Designing a minibinder against a putative anti-sigma regulatory factor

The target is a putative anti-sigma regulatory factor, a serine/threonine protein kinase from Rhodococcus sp. AW25M09; the sequence used may be one domain of it.

Target sequence: MTHPPSLQRWSHTAQAESNVATTIRRRLHSWVLELGVDRSLVDDIVLGVYEALANVVEHAYSSAPETGTMTITVTYEHETLTVTISDTGTWRPPTPTTGRSHGLQLAAAVADDLSVDHRPGLGTVVTAVWSRPLAAAGRT

Starting minibinder, 64 residues: MTRFLRPRIVEIGDRILLVVPFIDADGRLHIPRFDATPYMPRLLRRFREVERRGDVRFYRPRRR

Modelled complex:
């Protein structure tokens, strides 16, 4: 890494609730527009991140009745947008069901890369990546 | 770590199935499929048709 880019980073921790996920979606949408993300990707980033947040709301704390939190971190560095979503709850891999347990599959379909790091007792980190998301980055 | 592999779409009639293989933390491969028809216009913009067999169309992601 001989020329590190300017770091743009945003982080937020809040209770894992539907209305909070919706609020984070609005902040993310505004933030990626300000960053200069290609308009064709804005909706994909917002959808993918929202589905990952909804996955936490729906599943991470379902077997423990305590109210849990989730943390989103959005980083733009070296032409790469990286979003991490973390919780301290449980993890359930995607399954073929009729419910809304498909959120991470949707996130994986609209991101350039998606990974999940779950450590029992510690929680889960979902990482989604978009390469060269800015409109100027498409000049090749 | 669970790693999601390259997604695929299968279009059958007016429905699409989103197929997102993943390798779980134990190294086992899973190939779940679900009906993603409500997201069809958005998803198909990220995918291109690569094969057609009868009334079934197969899509792979456009590269980024």
């Amino acid at each position: 890494m001989t020329h590190p880019p300017s770091l743009q980073r945003w982080s937020h921790t809040a209770q894992a609730e539907s209305n909070v996920a919706t609020t984070i979606r609005r902040r993310l949408h505004s933030w990626v527009l300000e960053l200069g993300v290609d308009r064709s990707l804005v909706d994909d980033i917002v959808l993918g991140v929202y589905e990952a947040l909804a996955n936490v709301v729906e599943h991470a704390y379902s077997s423990a009745p305590e109210t849990g939190t989730m943390t989103i971190t959005v980083t733009y560095e070296h032409e790469t947008l990286t979003v991490t979503i973390s919780d301290t709850g449980t993890w359930r891999p995607p399954t073929p069901t009729t419910g809304r347990s498909h959120g991470l599959q949707l996130a994986a379909a609209v991101a350039d890369d998606l990974s999940v790091d779950h450590r029992p007792g510690l929680g889960t980190v979902v990482t989604a990546v978009w390469s060269r998301p800015l409109a100027a980055a498409g000049r090749t | 770590m669970t790693r999601f592999l390259r997604p695929r779409i299968v279009e059958i009639g007016d429905r699409i199935l989103l197929v997102v293989p993943f390798i779980d933390a134990d190294g086992r491969l899973h190939i779940p499929r679900f009906d993603a028809t409500p997201y069809m216009p958005r998803l198909l913009r990220r995918f291109r048709e690569v094969e057609r067999r009868g009334d079934v169309r197969f899509y792979r992601p456009r590269r980024r």

Every structure, contact and change in binding described here is computed; none has been measured.

1. The first mutation is F22->Y, in the binder's third strand. In the starting design, which serves as the first baseline, F22 packs against P93 and P94 in a proline-rich loop of the target. The mutation is predicted to be about neutral for binding, so the baseline stays as it is. Y22 keeps its contact with P94, adds a side-chain hydrogen bond to that residue's backbone, and no longer packs on P93. Both side chains are aromatic, which probably explains why the exchange costs so little.

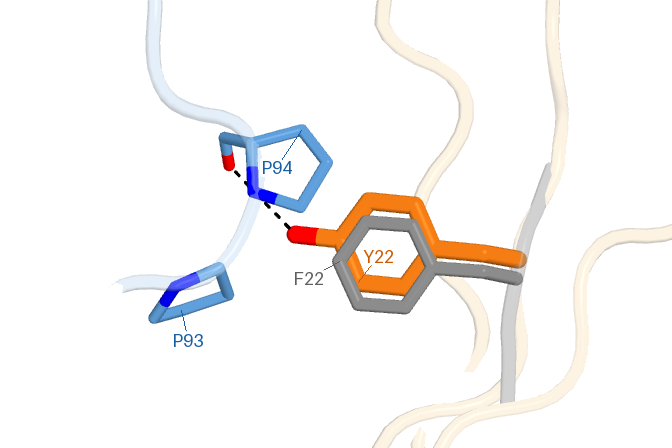
Close-up of F22->Y with target residues P93 and P94; the old side chain is gray, the new one orange and the target blue. These views use one predicted model apiece and draw its polar contacts as dashes; a bond that most other predictions lack is treated as absent in the text.

2. The next variant carries F4->Y, in the binder's first strand. F4 packs on P94, A108, L114 and V116 of the target, and its backbone pairs with that of L114. Relative to the baseline, predicted binding improves, and Y4 is carried forward. The backbone pairing survives, as does packing on A108 and L114, but the contacts with P94 and V116 go. Elsewhere, H30 now reaches P96 and R46 hydrogen-bonds to the backbone of A111, while R46 stops packing on D44. Contacts at position 4 shrink rather than grow, so they don't explain the gain.

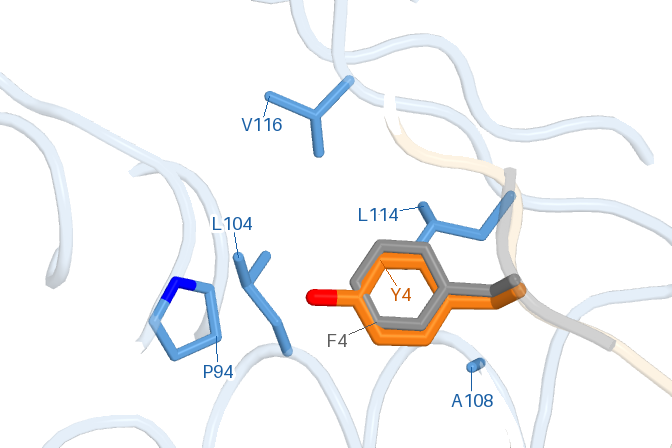
Close-up of F4->Y with target residues P94, L104, A108, L114 and V116.

3. Two mutations come together here: L43->V in the binder's first helix and R63->I near its C-terminus. L43 makes only slight contact with L106, A109 and V110. R63 packs on L41, forms a salt bridge with D112 and hydrogen-bonds to the backbone of S131. This variant is predicted to bind the target less avidly than the baseline, which is kept. V43 grazes only L106, and I63 has no steady contact. The neighboring R64 takes over all of R63's interactions, but H30 loses P96, P32 loses Q105 and R46 loses the backbone of A111. The smaller valine may fill its space less well, though the pair can't be separated.

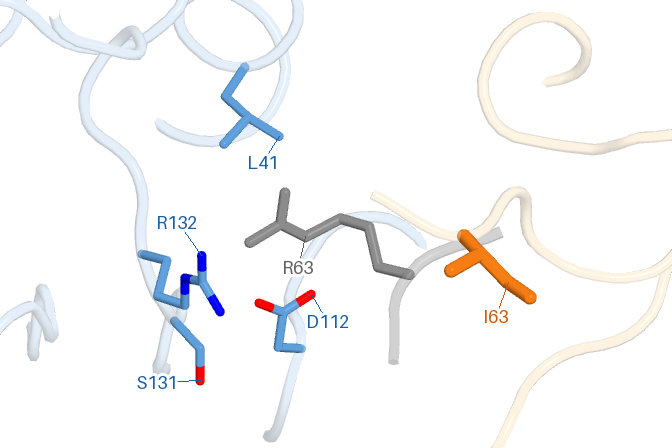
Close-up of R63->I with target residues L41, D112, S131 and R132.

4. This variant combines Y4->K with R64->N. Y4 packs on A108 and L114 and pairs with the backbone of L114; R64, in the C-terminal loop, packs on D112 and forms a salt bridge with D113. Between the baseline and this variant, neither is predicted to be the better binder, and the baseline stands. K4 now packs on D113 and forms a salt bridge with it, while N64 has no steady contact. The first strand's pairing is rearranged: L5 takes over the backbone of L114 and also packs on A108, R3 replaces T2 at the backbone of V116, and M1 leaves S115 and D117. The new lysine-aspartate attraction probably offsets some of what is lost.

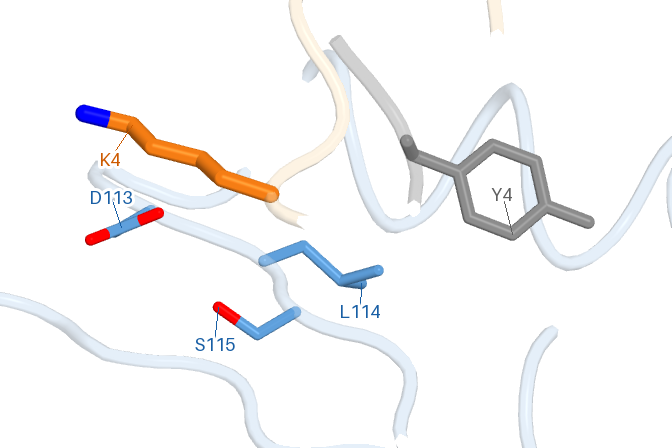
Close-up of Y4->K, with the old binder laid onto the new pose, and target residues D113, L114 and S115.

5. The mutations are V20->Y in the third strand and F34->M in the fourth. V20 packs on Q105, in a target helix, and F34 packs on H102, Q105 and L106 of that same helix. Together they appear to compromise predicted binding severely, and the baseline is retained. Y20 still packs on Q105, but M34 keeps only Q105. L18 loses L106, and R46 loses its hydrogen bond to the backbone of A109, although it regains D44; P32 trades Q105 for P96. Tyrosine's extra bulk at position 20 may disturb the packing around it, but its share of the loss is unknown.

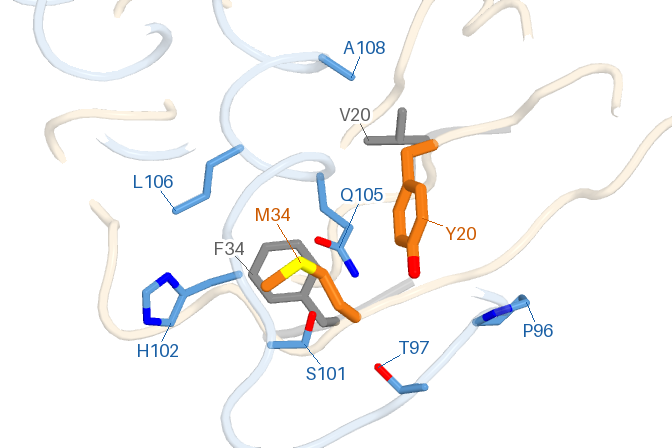
Close-up of V20->Y and F34->M with target residues including P96, H102, Q105 and L106.

6. Here two phenylalanines change, F22->L and F47->L, in the third and fifth strands. Both touch the target only lightly in the baseline, F22 at P94 and F47 at A109. Relative to the baseline, predicted binding deteriorates sharply, and neither mutation is kept. The binder can no longer be placed reliably on the target, so there are no new contacts to interpret. Leucine is greasy but lacks an aromatic ring, and losing two rings at once may be the problem; which one matters more is unresolved.

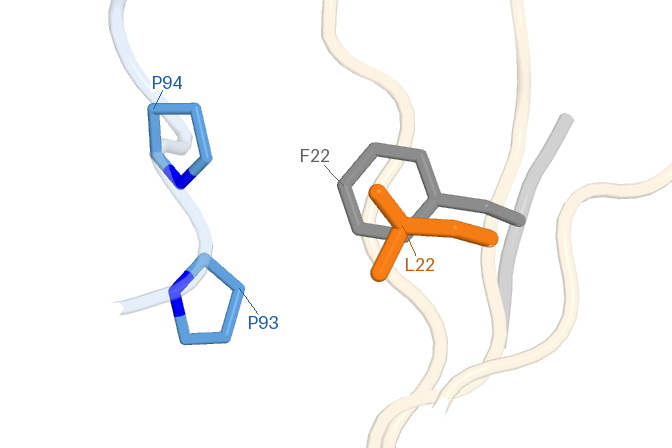
Close-up of F22->L with target residues P93 and P94.

7. This variant pairs P32->A in the fourth strand with R42->Q in the first helix. P32 packs on Q105, and R42 packs on L47 in a target helix. The variant is predicted to bind the target more avidly than the baseline, and it becomes the new baseline. A32 keeps the contact with Q105. Q42 leaves L47 and instead hydrogen-bonds to the side chain of D44 and the backbone of D43. L18 also gains Q105, and R46 packs on D44 again. Glutamine's polar end probably suits this acidic patch, but the two mutations share the credit.

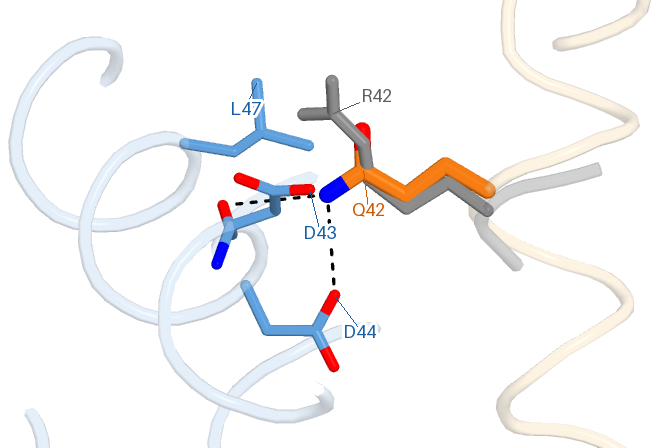
Close-up of R42->Q with target residues D43, D44 and L47.

8. The mutations are R45->D in the first helix and R64->V in the C-terminal loop. R45 lies lightly against S40, D43 and D44, while R64 packs on D112 and sits close to R132, a like charge. Of the baseline and this variant, the baseline is the better predicted binder, and it remains in place. Neither D45 nor V64 has a steady contact, though Q42 returns to L47. Placing an aspartate beside D43 and D44 probably adds repulsion, but the effect of V64 isn't isolated.

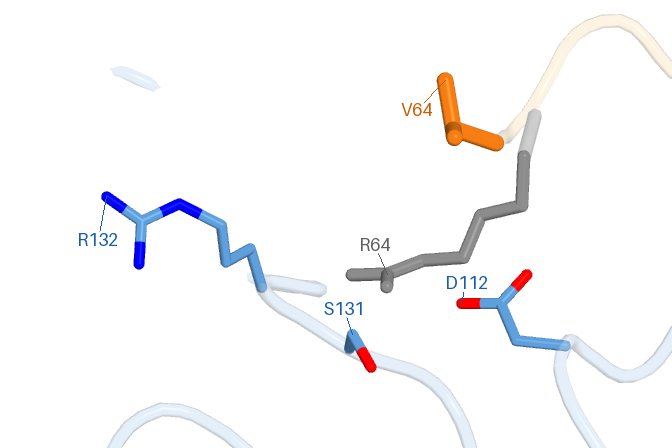
Close-up of R64->V with target residues D112, S131 and R132.

9. F34->M is tried again, this time with R63->H. In the current baseline F34 packs on H102 and L106, and R63 packs on L41, forms a salt bridge with D112 and hydrogen-bonds to the backbone of S131. The pair appears to boost predicted binding, and the variant becomes the baseline. M34 packs on H102, L106 and also Q105, while the backbone of R33 gains a hydrogen bond to Q105. H63 has no steady contact. Methionine's flexible chain may fit this helix surface more closely, although the two mutations aren't separated.

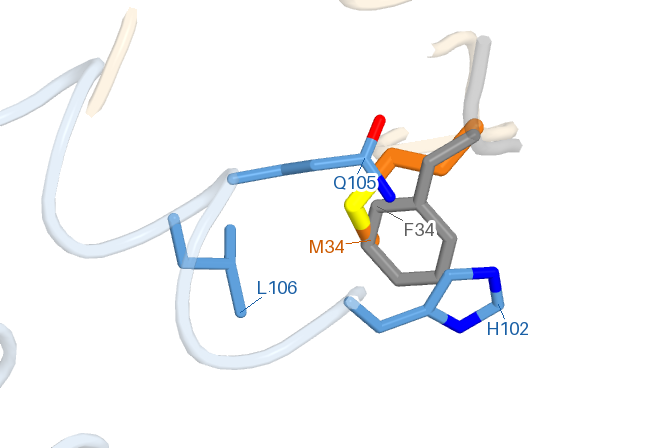
Close-up of F34->M with target residues H102, Q105 and L106.

10. I31->M is a single mutation in the fourth strand. I31 only grazes P96 in the target's proline-rich loop. Relative to the baseline, predicted binding deteriorates, and I31 stays. M31 grazes P96 just as lightly. The differences are elsewhere: T2 leaves P93, F22 leaves P96 and H30 leaves T95. Grip on this loop loosens, but the contacts don't show why a methionine at position 31 should cause that.

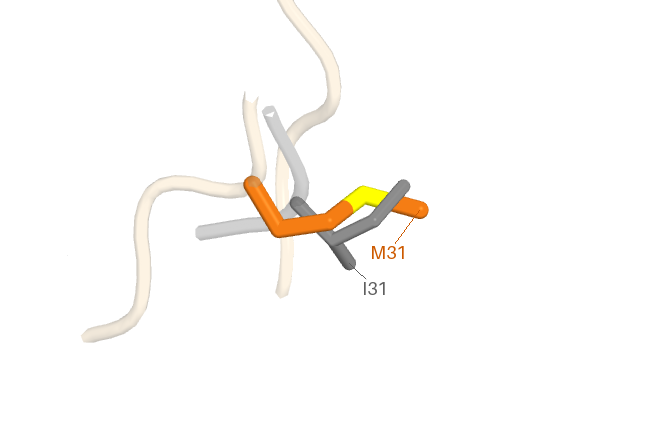
Close-up of I31->M, where no target residue is close enough to be drawn.

11. This variant combines Y4->F and M34->F, restoring the starting residues at both positions. Y4 packs on L104, A108 and L114 and pairs with the backbone of L114; M34 packs on H102, Q105 and L106. The variant is predicted to bind the target far less avidly than the baseline, which is kept. F4 retains the pairing and exchanges L104 for P94, while F34 loses Q105. T2, F22 and H30 again lose P93, P96 and T95, with F22 moving to P94. The weaker hold on Q105 may contribute, but the pair can't be untangled.

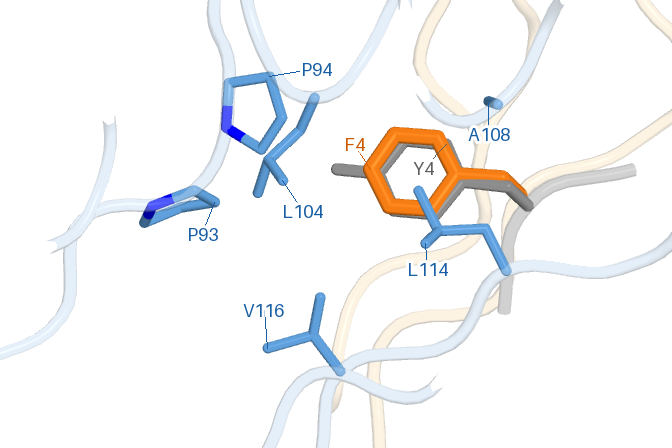
Close-up of Y4->F with target residues including P94, L104, A108, L114 and V116.

12. R64->K is tested alone. In the current baseline R64 packs on L41 and hydrogen-bonds to the backbone of R132. Between the baseline and this variant, neither is predicted to be the better binder, so R64 stays. K64 shifts to D112, packing on it and forming a salt bridge, and hydrogen-bonds to the backbone of S131. The positive charge is preserved, which probably accounts for the tolerance.

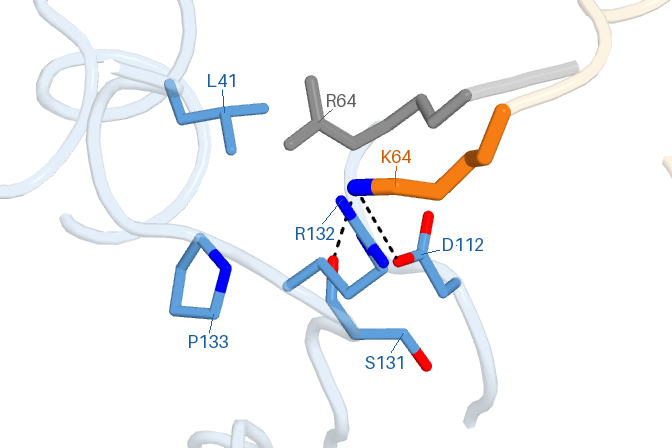
Close-up of R64->K with target residues L41, D112, S131, R132 and P133.

13. R46->K in the first helix is joined by R64->N. R46 packs on D44 and V110, forms salt bridges with D44 and D112, and hydrogen-bonds to the backbone of A109 and V110. R64 has the contacts just described for the baseline. Together the mutations appear to compromise predicted binding severely, and both are dropped. K46 keeps its packing and the D44 salt bridge but loses D112 and both backbone hydrogen bonds. N64 has no steady contact, and the loop contacts of T2, F22 and H30 disappear, while R45 gains a hydrogen bond to the backbone of S40. Lysine has fewer hydrogen-bonding groups than arginine, a likely part of the loss.

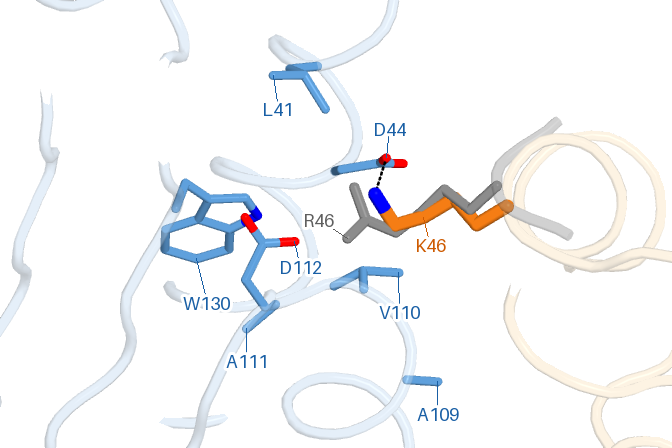
Close-up of R46->K with target residues including D44, A109, V110 and D112.

14. R46->K returns, now with R3->K in the first strand. R3 only brushes L114, while R46 has the same network as before. Relative to the baseline, predicted binding deteriorates, and the baseline holds. K3 gains a salt bridge with D113, but K46 again keeps only V110 and D44. T2, F22 and H30 lose P93, P96 and T95, with F22 moving to P94. The new salt bridge evidently doesn't make up for the overall loss, which probably includes the weaker network at position 46.

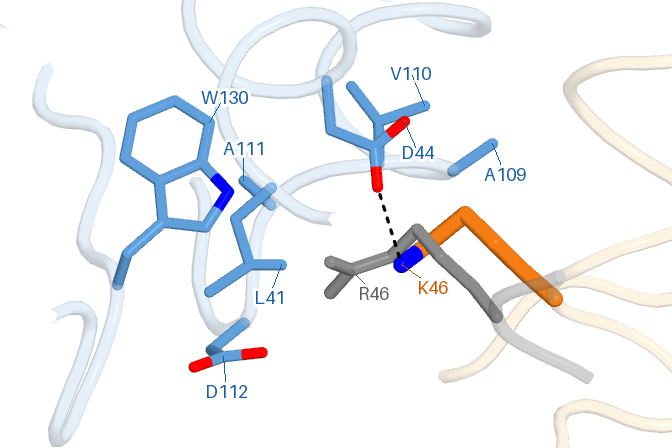
Close-up of R46->K, here alongside R3->K, with target residues including D44, A109, V110 and D112.

15. The mutations are P7->A, in a binder loop, and A32->R in the fourth strand. P7 packs on A109 and A32 on Q105. The variant is predicted to bind the target far less avidly than the baseline, which is unchanged. A7 still packs on A109. R32 keeps Q105, adds G99, and hydrogen-bonds to the backbone of T95 and G99, yet T2, F22 and H30 lose their loop contacts. Arginine's bulk may disturb this region despite its new bonds, although P7->A could also contribute.

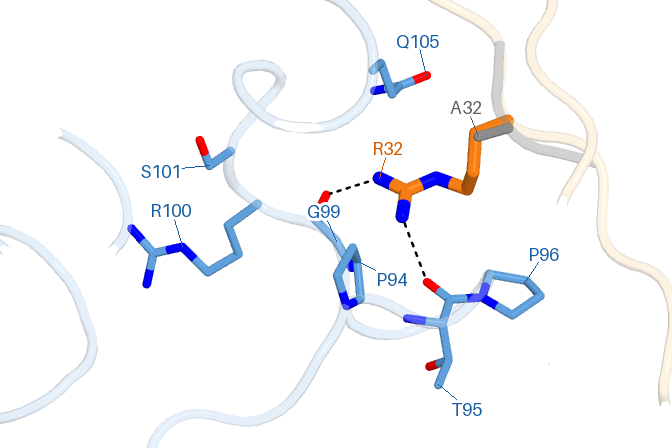
Close-up of A32->R with target residues including T95, P96, G99 and Q105.

16. Y39->R, in a loop, is combined with R46->Q. Y39 packs on L47 and L106, and R46 holds the network already described. Of the baseline and this variant, the baseline is by far the better predicted binder, and it is kept. The binder shifts on the target, and neither R39 nor Q46 has a steady contact. Contacts of T2 with P93, Y4 with L104 and H30 with T95 also go. Uncharged glutamine can't replace arginine's salt bridges, a probable but not isolated cause.

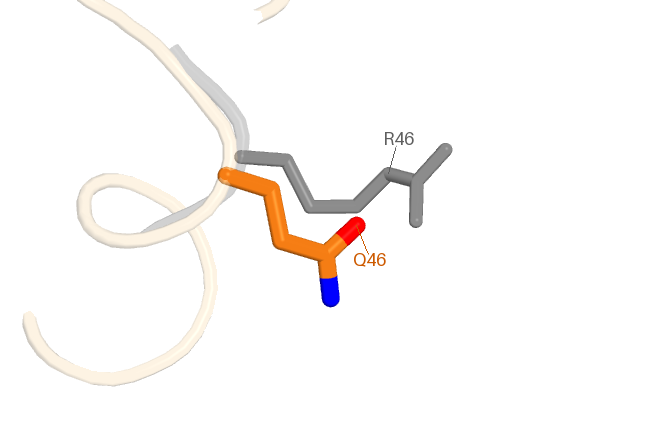
Close-up of R46->Q, with the old binder laid onto the new pose; no target residue is close enough to be drawn.

The best design overall is the variant from trial 9, which carries F4->Y, P32->A, R42->Q, F34->M and R63->H. It is predicted to bind far better than the starting design.

Final design: MTRYLRPRIVEIGDRILLVVPFIDADGRLHIARMDATPYMPQLLRRFREVERRGDVRFYRPRHR

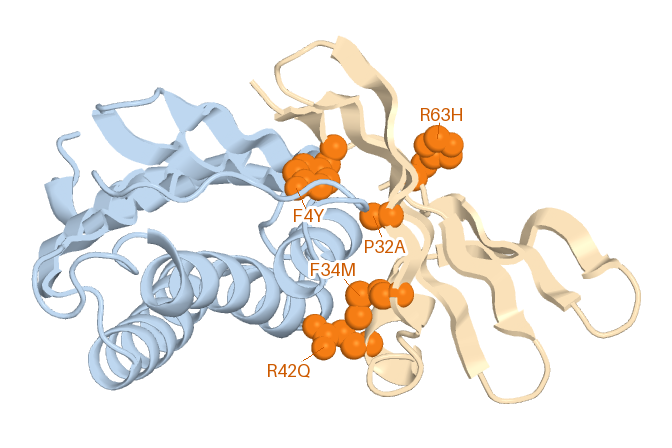
The whole final complex, with the target pale blue, the binder pale orange and the side chains that differ from the start shown as orange spheres.

What the predictions favor is a binder that meets this target's acidic patch with basic and polar groups and its helix and proline-rich loop with well-fitted, mostly nonpolar ones. R46 looks like the central anchor, linking D44, D112 and the backbone of A109 and V110. Every variant that replaces it is predicted to be worse, though always with a second mutation present. Nearby, glutamine at 42 appears to suit D43 and D44, and an acid at 45 is best avoided.

Position 4 favors tyrosine over phenylalanine when tested alone, although lysine is tolerated alongside R64->N. Position 22 accepts either aromatic residue, while leucine there is suspect. Y39 is worth keeping against L47 and L106, and I31 is preferred to methionine. At position 32 a small residue looks safer than arginine. Methionine at 34 belongs to the best design, but it also appears in a much weaker variant with V20->Y, so its value depends on its surroundings or its partners.

At the C-terminus, position 64 accepts arginine or lysine; losing the charge gives mixed results, always in combination. R63 can evidently give up its salt bridge, since histidine sits there in the best design. The broader caution is that a new hydrogen bond or salt bridge doesn't guarantee better predicted binding if contacts are lost elsewhere.